Interviewer: How does a small helical binder cover a strip of leucines, alanines and a tryptophan while accommodating the charged residues beside it? That is the problem posed by this ESAT-6-like protein from Cryptosporangium.

The target sequence is MPYQSDEIAVNFASLMKASEDIQGAINKLSAELDALERGVQPLVATWDGPAKAAYLVRKREWDGASADLTQLLTSIKGAVVRSAEIMSAQEAKNTSLFNPH

The starting minibinder is SFLDEFRDMVENMDDYSSEEFAEFLRKVKADPGKRFLHRVVRRYVKLFEDAGGDGDLKERVRSLLSIFYKAWKIYEAIQ

Structure prediction before any mutation:
């Protein structure tokens, strides 16, 4: 049985919704990093050298991956917003052409 | 298509072997227009595998990649 396609309609409303969802993801990622840092800060001071070193390696990996994803999501959000702005400006221009004053 | 493979990987990460992840990553790396994408996905696959038996952490990593897949799908649609 054919199902409804998982296609994404490209229009102003769907692009603005997508930009909001992307921002939500960026905020969630930031919040998860903050929560991780708060949860381990008091314990790190009590750890021995090998345990602390292992934690710092994992933290660097998580921080690096999170920075890269944030940068990419921010770039995609910018492109989405610009595309929505172009669509909105073109629609206003088209309406003016049909309805000159 | 690349988007279909990306979606499949994200939806089925628990079923992917390290070799299946590496094959996907090689395909992404071979496309010069996807170099930054390759770095992000590679790093998150590593976080997923390093989570080991921590199912909650694994689901958090997969969820972020799912959001990224959806963002990338939108990006391709507006090109």
């Amino acid at each position: 049985m054919p199902y409804q396609s998982d296609e994404i309609a490209v229009n102003f409303a769907s692009l603005m919704k997508a930009s909001e969802d992307i921002q939500g993801a960026i905020n969630k990622l930031s919040a998860e990093l903050d929560a991780l840092e708060r949860g381990v800060q008091p314990l790190v001071a009590t750890w021995d050298g090998p345990a602390k070193a292992a934690y710092l390696v994992r933290k660097r990996e998580w921080d690096g991956a999170s920075a890269d994803l944030t940068q990419l999501l921010t770039s995609i959000k910018g492109a989405v917003v610009r595309s929505a702005e172009i669509m909105s400006a073109q629609e206003a221009k088209n309406t003016s052409l049909f309805n000159p004053h | 298509s690349f988007l279909d493979e990306f979606r499949d990987m994200v939806e089925n990460m628990d079923d992917y072997s390290s070799e299946e992840f590496a094959e996907f990553l090689r395909k992404v790396k071979a496309d010069p227009g996807k170099r930054f994408l390759h770095r992000v996905v590679r790093r998150y696959v590593k976080l997923f595998e390093d989570a080991g038996g921590d199912g909650d952490l694994k689901e958090r990593v997969r969820s972020l990649l799912s959001i990224f897949y959806k963002a990338w799908k939108i990006y391709e649609a507006i090109q």

Designer: Every structure and outcome here is a computed prediction, with nothing measured at the bench. Each design is compared with its parent, the best design up to that point.

Interviewer: What does A71→W do in the binder's fourth helix?

Designer: The modelled interaction gets much weaker. A71 rests against target I76, whereas the tryptophan design has no reliable predicted placement. The large ring probably does not fit, and alanine stays.

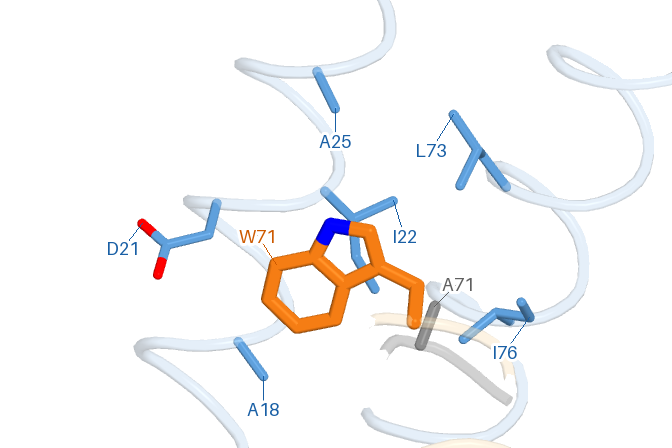
A71→W near target I22, A25, L73 and I76, with the old side chain gray, the new one orange and target residues blue. Here and below, any dashes link polar atoms that lie close in one sampled model; the discussion ignores those that don't recur across predictions.

Interviewer: And F36→R, in the third helix?

Designer: That is a predicted gain, and this design becomes the parent. Phenylalanine lies against target D68, Q71 and L72; arginine keeps L72 and hydrogen bonds to S75. This partly polar patch may suit a flexible chain better than a rigid ring.

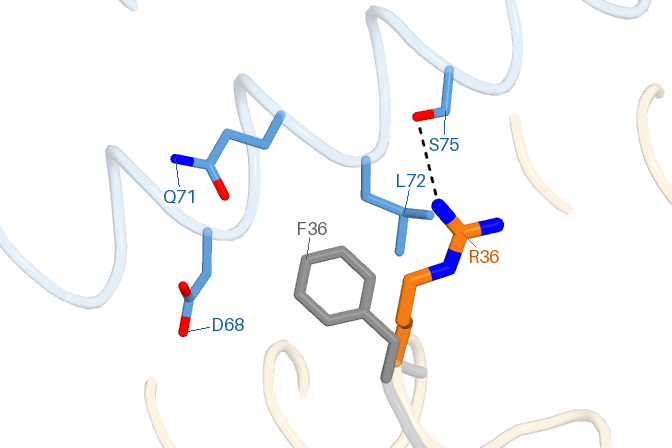
F36→R with target D68, Q71, L72 and S75.

Interviewer: What about I78→F, near the binder's C terminus?

Designer: It is expected to reduce affinity, so I78 remains. Isoleucine touches target L15, A79 and V80, while phenylalanine shifts to S14, L15 and A18. Binder R7 and K73 also lose their contacts with target D6. The ring seems unable to span both target helices as isoleucine does.

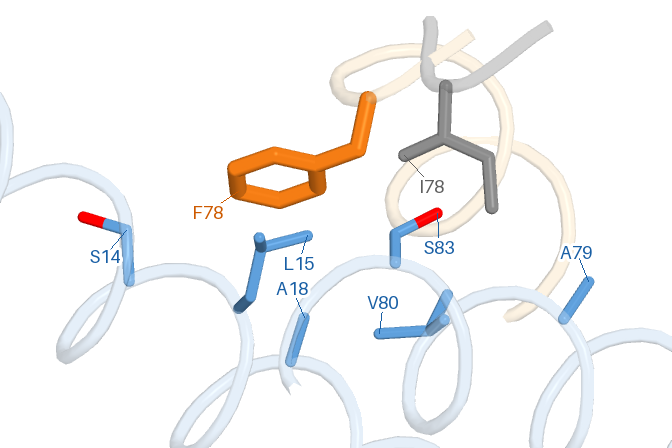
I78→F with target S14, L15, A18, A79 and V80.

Interviewer: How does Y44→I fare in the third helix?

Designer: It is far inferior by the score, and tyrosine stays. Y44 meets target A65 and L69 and hydrogen bonds to S66; isoleucine reaches only L69. Binder R39 also loses packing against target D68, and binder K73 a hydrogen bond to target D6. A short, branched chain probably leaves this space underfilled.

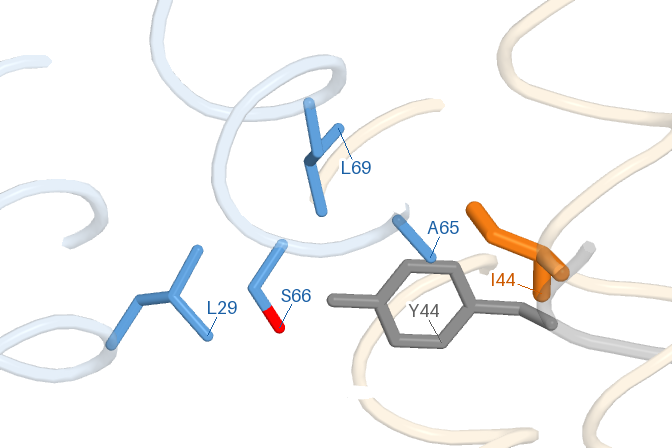
Y44→I with target L29, A65, S66 and L69.

Interviewer: What happens with F68→L in the fourth helix?

Designer: The modelled interaction gets stronger, and L68 joins R36 in the parent. Both side chains contact target L69 and L72, so the benefit may come from how the neighbors settle around the smaller leucine. Binder Y44 and R60 now reach target W62, and Y44 bonds to the target's S66 backbone, though some packing elsewhere is lost.

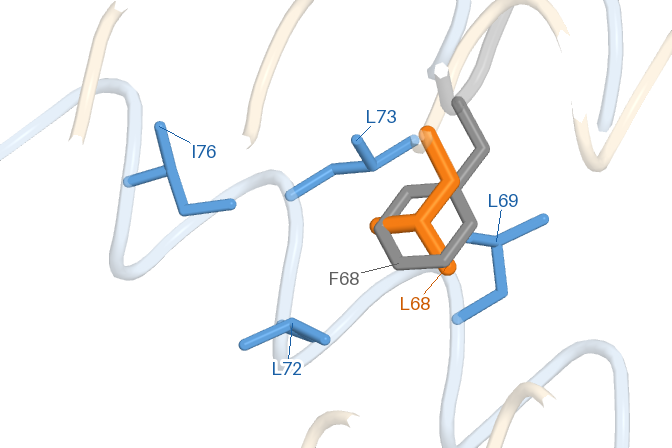
F68→L with target L69, L72, L73 and I76.

Interviewer: Suppose L47→Y and I67→L come together.

Designer: The pair gives a predicted loss and is dropped. In the third helix, tyrosine keeps leucine's contacts with target E61 and W62 and adds a hydrogen bond to the R58 backbone. In the fourth, L67 keeps target A25 but loses L73. Either replacement could be responsible.

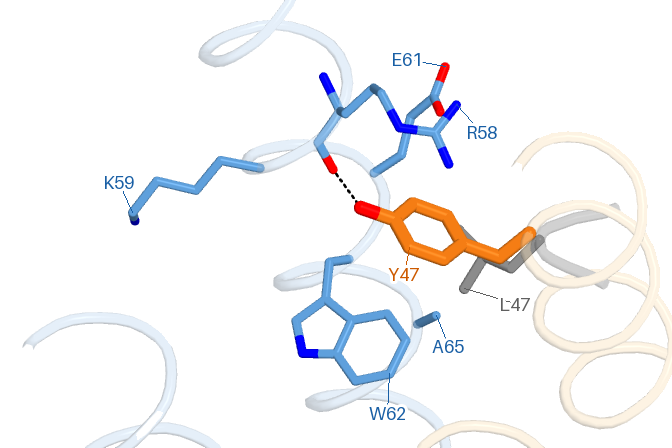
L47→Y with target R58, E61 and W62.

Interviewer: What does L64→V change in the fourth helix?

Designer: The score hardly moves, so the parent stands. Leucine touches target L29, W62 and L69, and valine only L69. New contacts, including binder I67 against target L29, may compensate.

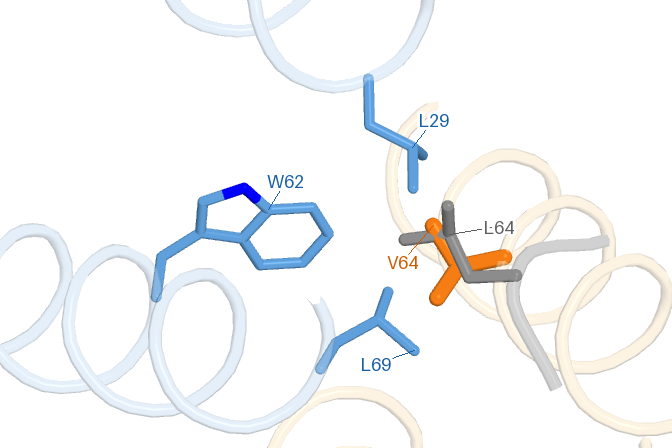
L64→V with target L29, W62 and L69.

Interviewer: And L57→W with V61→Y, on that same helix?

Designer: Predicted affinity is about the same, and neither is kept. Both positions contact target W62 before and after, and W57 adds target L36. The extra aromatic surface brings no evident benefit.

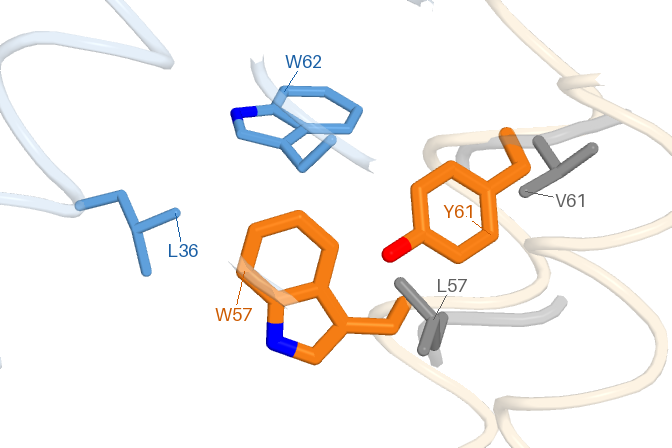
L57→W and V61→Y with target L36 and W62.

Interviewer: How about nearby R60→K?

Designer: It comes out level with the parent by the score, so R60 stays. Arginine forms a salt bridge with target E32 and leans on W62. Lysine loses the bridge and only grazes W62, suggesting that these contacts contribute little.

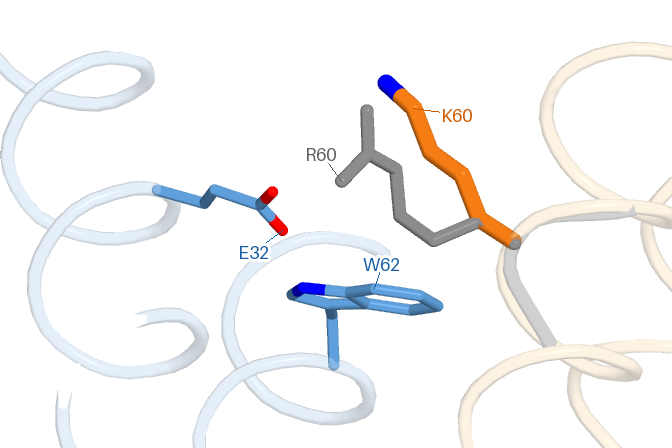
R60→K with target E32 and W62.

Interviewer: What follows from G33→N, in a binder loop?

Designer: The modelled interaction is essentially unchanged. Neither residue makes a lasting contact with the target, and glycine remains.

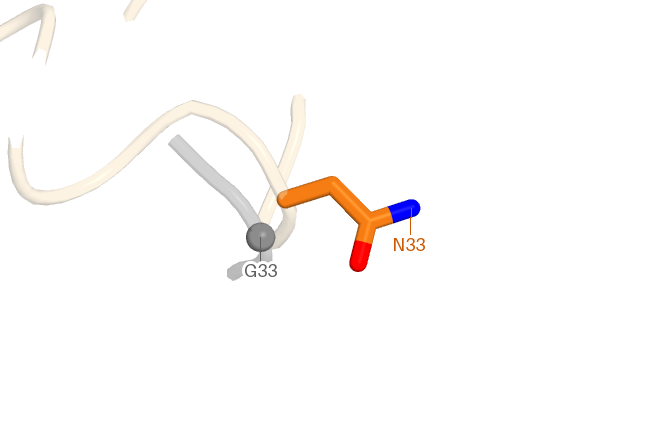
G33→N, with no target residue near enough to draw.

Interviewer: And R43→K in the third helix?

Designer: No real change in affinity is expected, and R43 stays. Lysine gives up arginine's packing and backbone hydrogen bond at target G64, but retains A65 and the salt bridge to D68. Positive charge may be enough here.

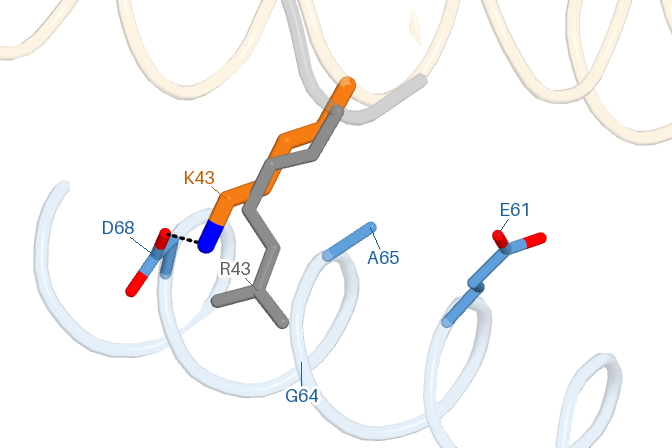
R43→K with target G64, A65 and D68.

Interviewer: What about W72→R in the fourth helix?

Designer: That design roughly ties with the parent and is set aside. Tryptophan only brushes target L72 and I76, and arginine just skims I76, so there is probably little packing to lose.

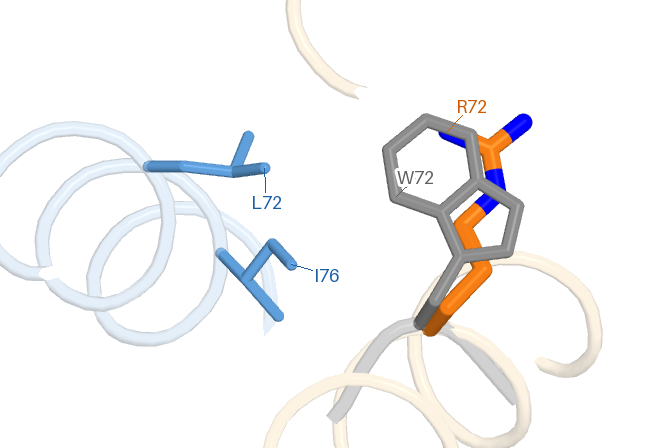
Binder W72→R with target L72 and I76.

Interviewer: How do L57→E and L64→H fare together?

Designer: They are expected to enhance affinity, and both enter the parent. Like leucine, E57 lies against target W62, but it adds a hydrogen bond to it and a salt bridge to R58. H64 keeps target L29, W62 and L69, adds L33, and hydrogen bonds to E32. Binder R60, I67 and A77 gain packing, while Y44 loses its hydrogen bonds to target S66. Pairing with polar neighbors while preserving packing plausibly helps, but neither replacement can be credited alone.

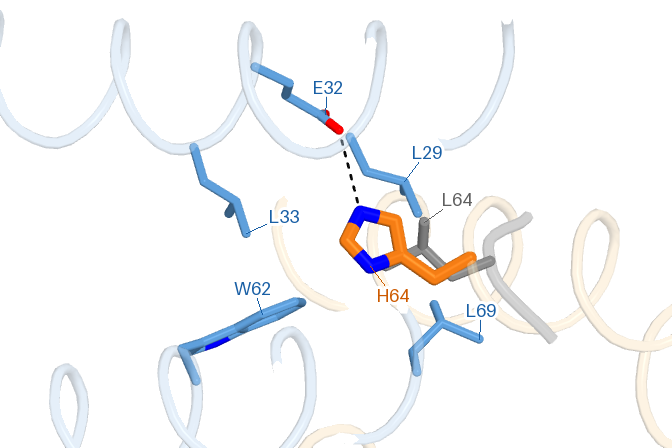
L64→H with target L29, E32, L33, W62 and L69.

Interviewer: What do D4→Y and I74→R do?

Designer: Predicted affinity holds steady, and neither is carried forward. In the first helix, Y4 removes a negative charge near target D6 but makes no stable contact. In the fourth, R74 touches target I8 and A18 as isoleucine does, while binder A77 and I78 lose some packing. The effects may be small or may cancel.

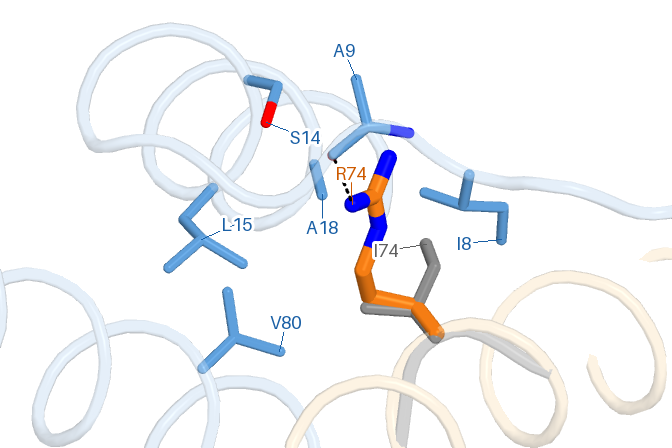
I74→R with target I8, L15 and A18.

Interviewer: And R36→M?

Designer: It is comparable by the score, so R36 stays. Methionine lacks the hydrogen bond to target S75 and scarcely reaches L72. The earlier predicted gain here may therefore owe more to removing phenylalanine than to forming that bond.

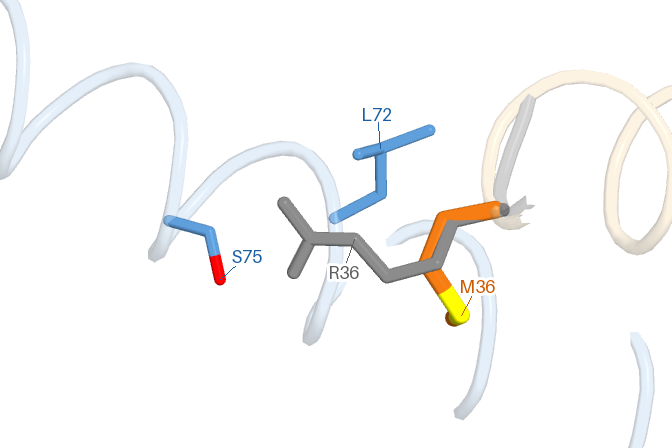
R36→M with target L72 and S75.

Interviewer: What happens with K46→L in the third helix?

Designer: The modelled interaction is about as strong as before, and lysine remains. Its salt bridge to target E61 looks dispensable, since leucine makes no consistent contact in its place.

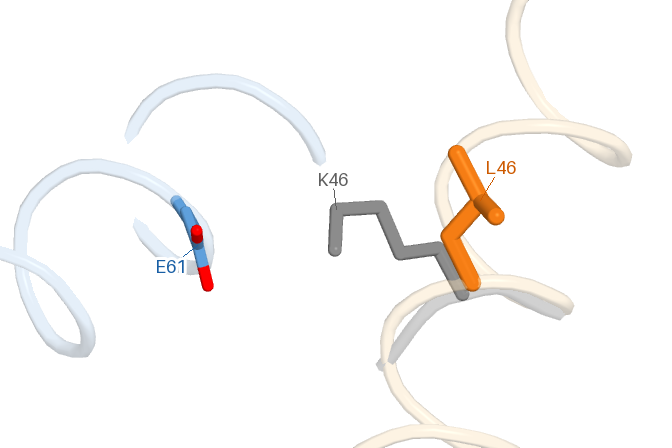
K46→L with target E61.

Interviewer: How about I67→T with A71→V in the fourth helix?

Designer: There is no clear predicted gain or loss, so the parent stands. Isoleucine contacts target A25, L29 and L73, while threonine only grazes A25 and L73. Valine keeps alanine's contacts with target I22 and I76 and adds L73, possibly offsetting that lost packing.

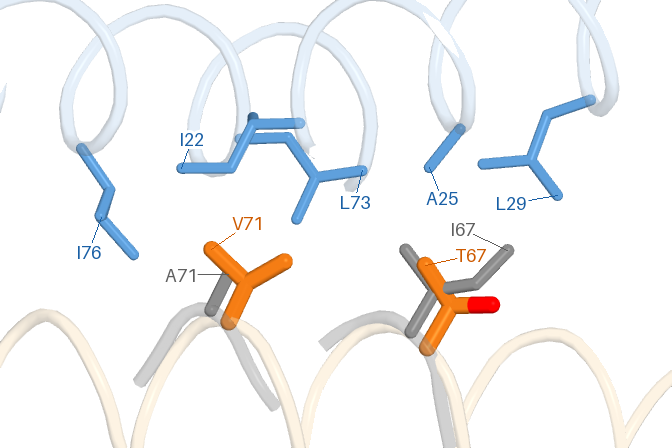
I67→T and A71→V with target I22, A25, L29, L73 and I76.

Interviewer: Which design comes out best overall?

Designer: The one carrying F36→R, L57→E, L64→H and F68→L. It is far superior to the start by the score, and its interface is predicted with confidence.

Its sequence is SFLDEFRDMVENMDDYSSEEFAEFLRKVKADPGKRRLHRVVRRYVKLFEDAGGDGDEKERVRSHLSILYKAWKIYEAIQ

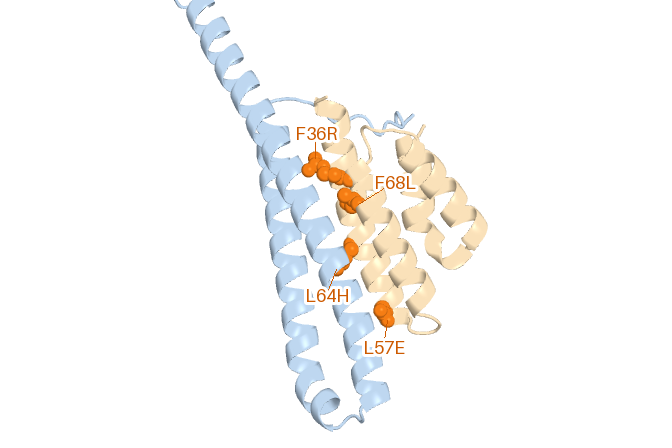
The whole final complex, with the target pale blue, the binder pale orange and side chains that differ from the start as orange spheres.

Interviewer: So what does this target want from a binder?

Designer: The predictions favor two helices laying well-sized side chains along the target's nonpolar strip. On the binder, that means tyrosine at 44 against target W62, A65 and L69; leucine at 68 against L69 and L72; a small residue at 71 against I22 and I76; and isoleucine at 78 spanning L15, A79 and V80.

Around target W62, they favor binder E57 and H64 together, which keep the packing while pairing with target R58 and E32. Binder position 36 prefers flexible arginine or methionine to phenylalanine, and either arginine or lysine at 43 can meet target D68. Binder positions 33, 46, 60 and 72 tolerate the replacements tried.

The predictions argue against tryptophan at 71, phenylalanine at 68 or 78, isoleucine at 44, and Y47 combined with L67. Fit appears to matter more here than added bulk or any single polar contact.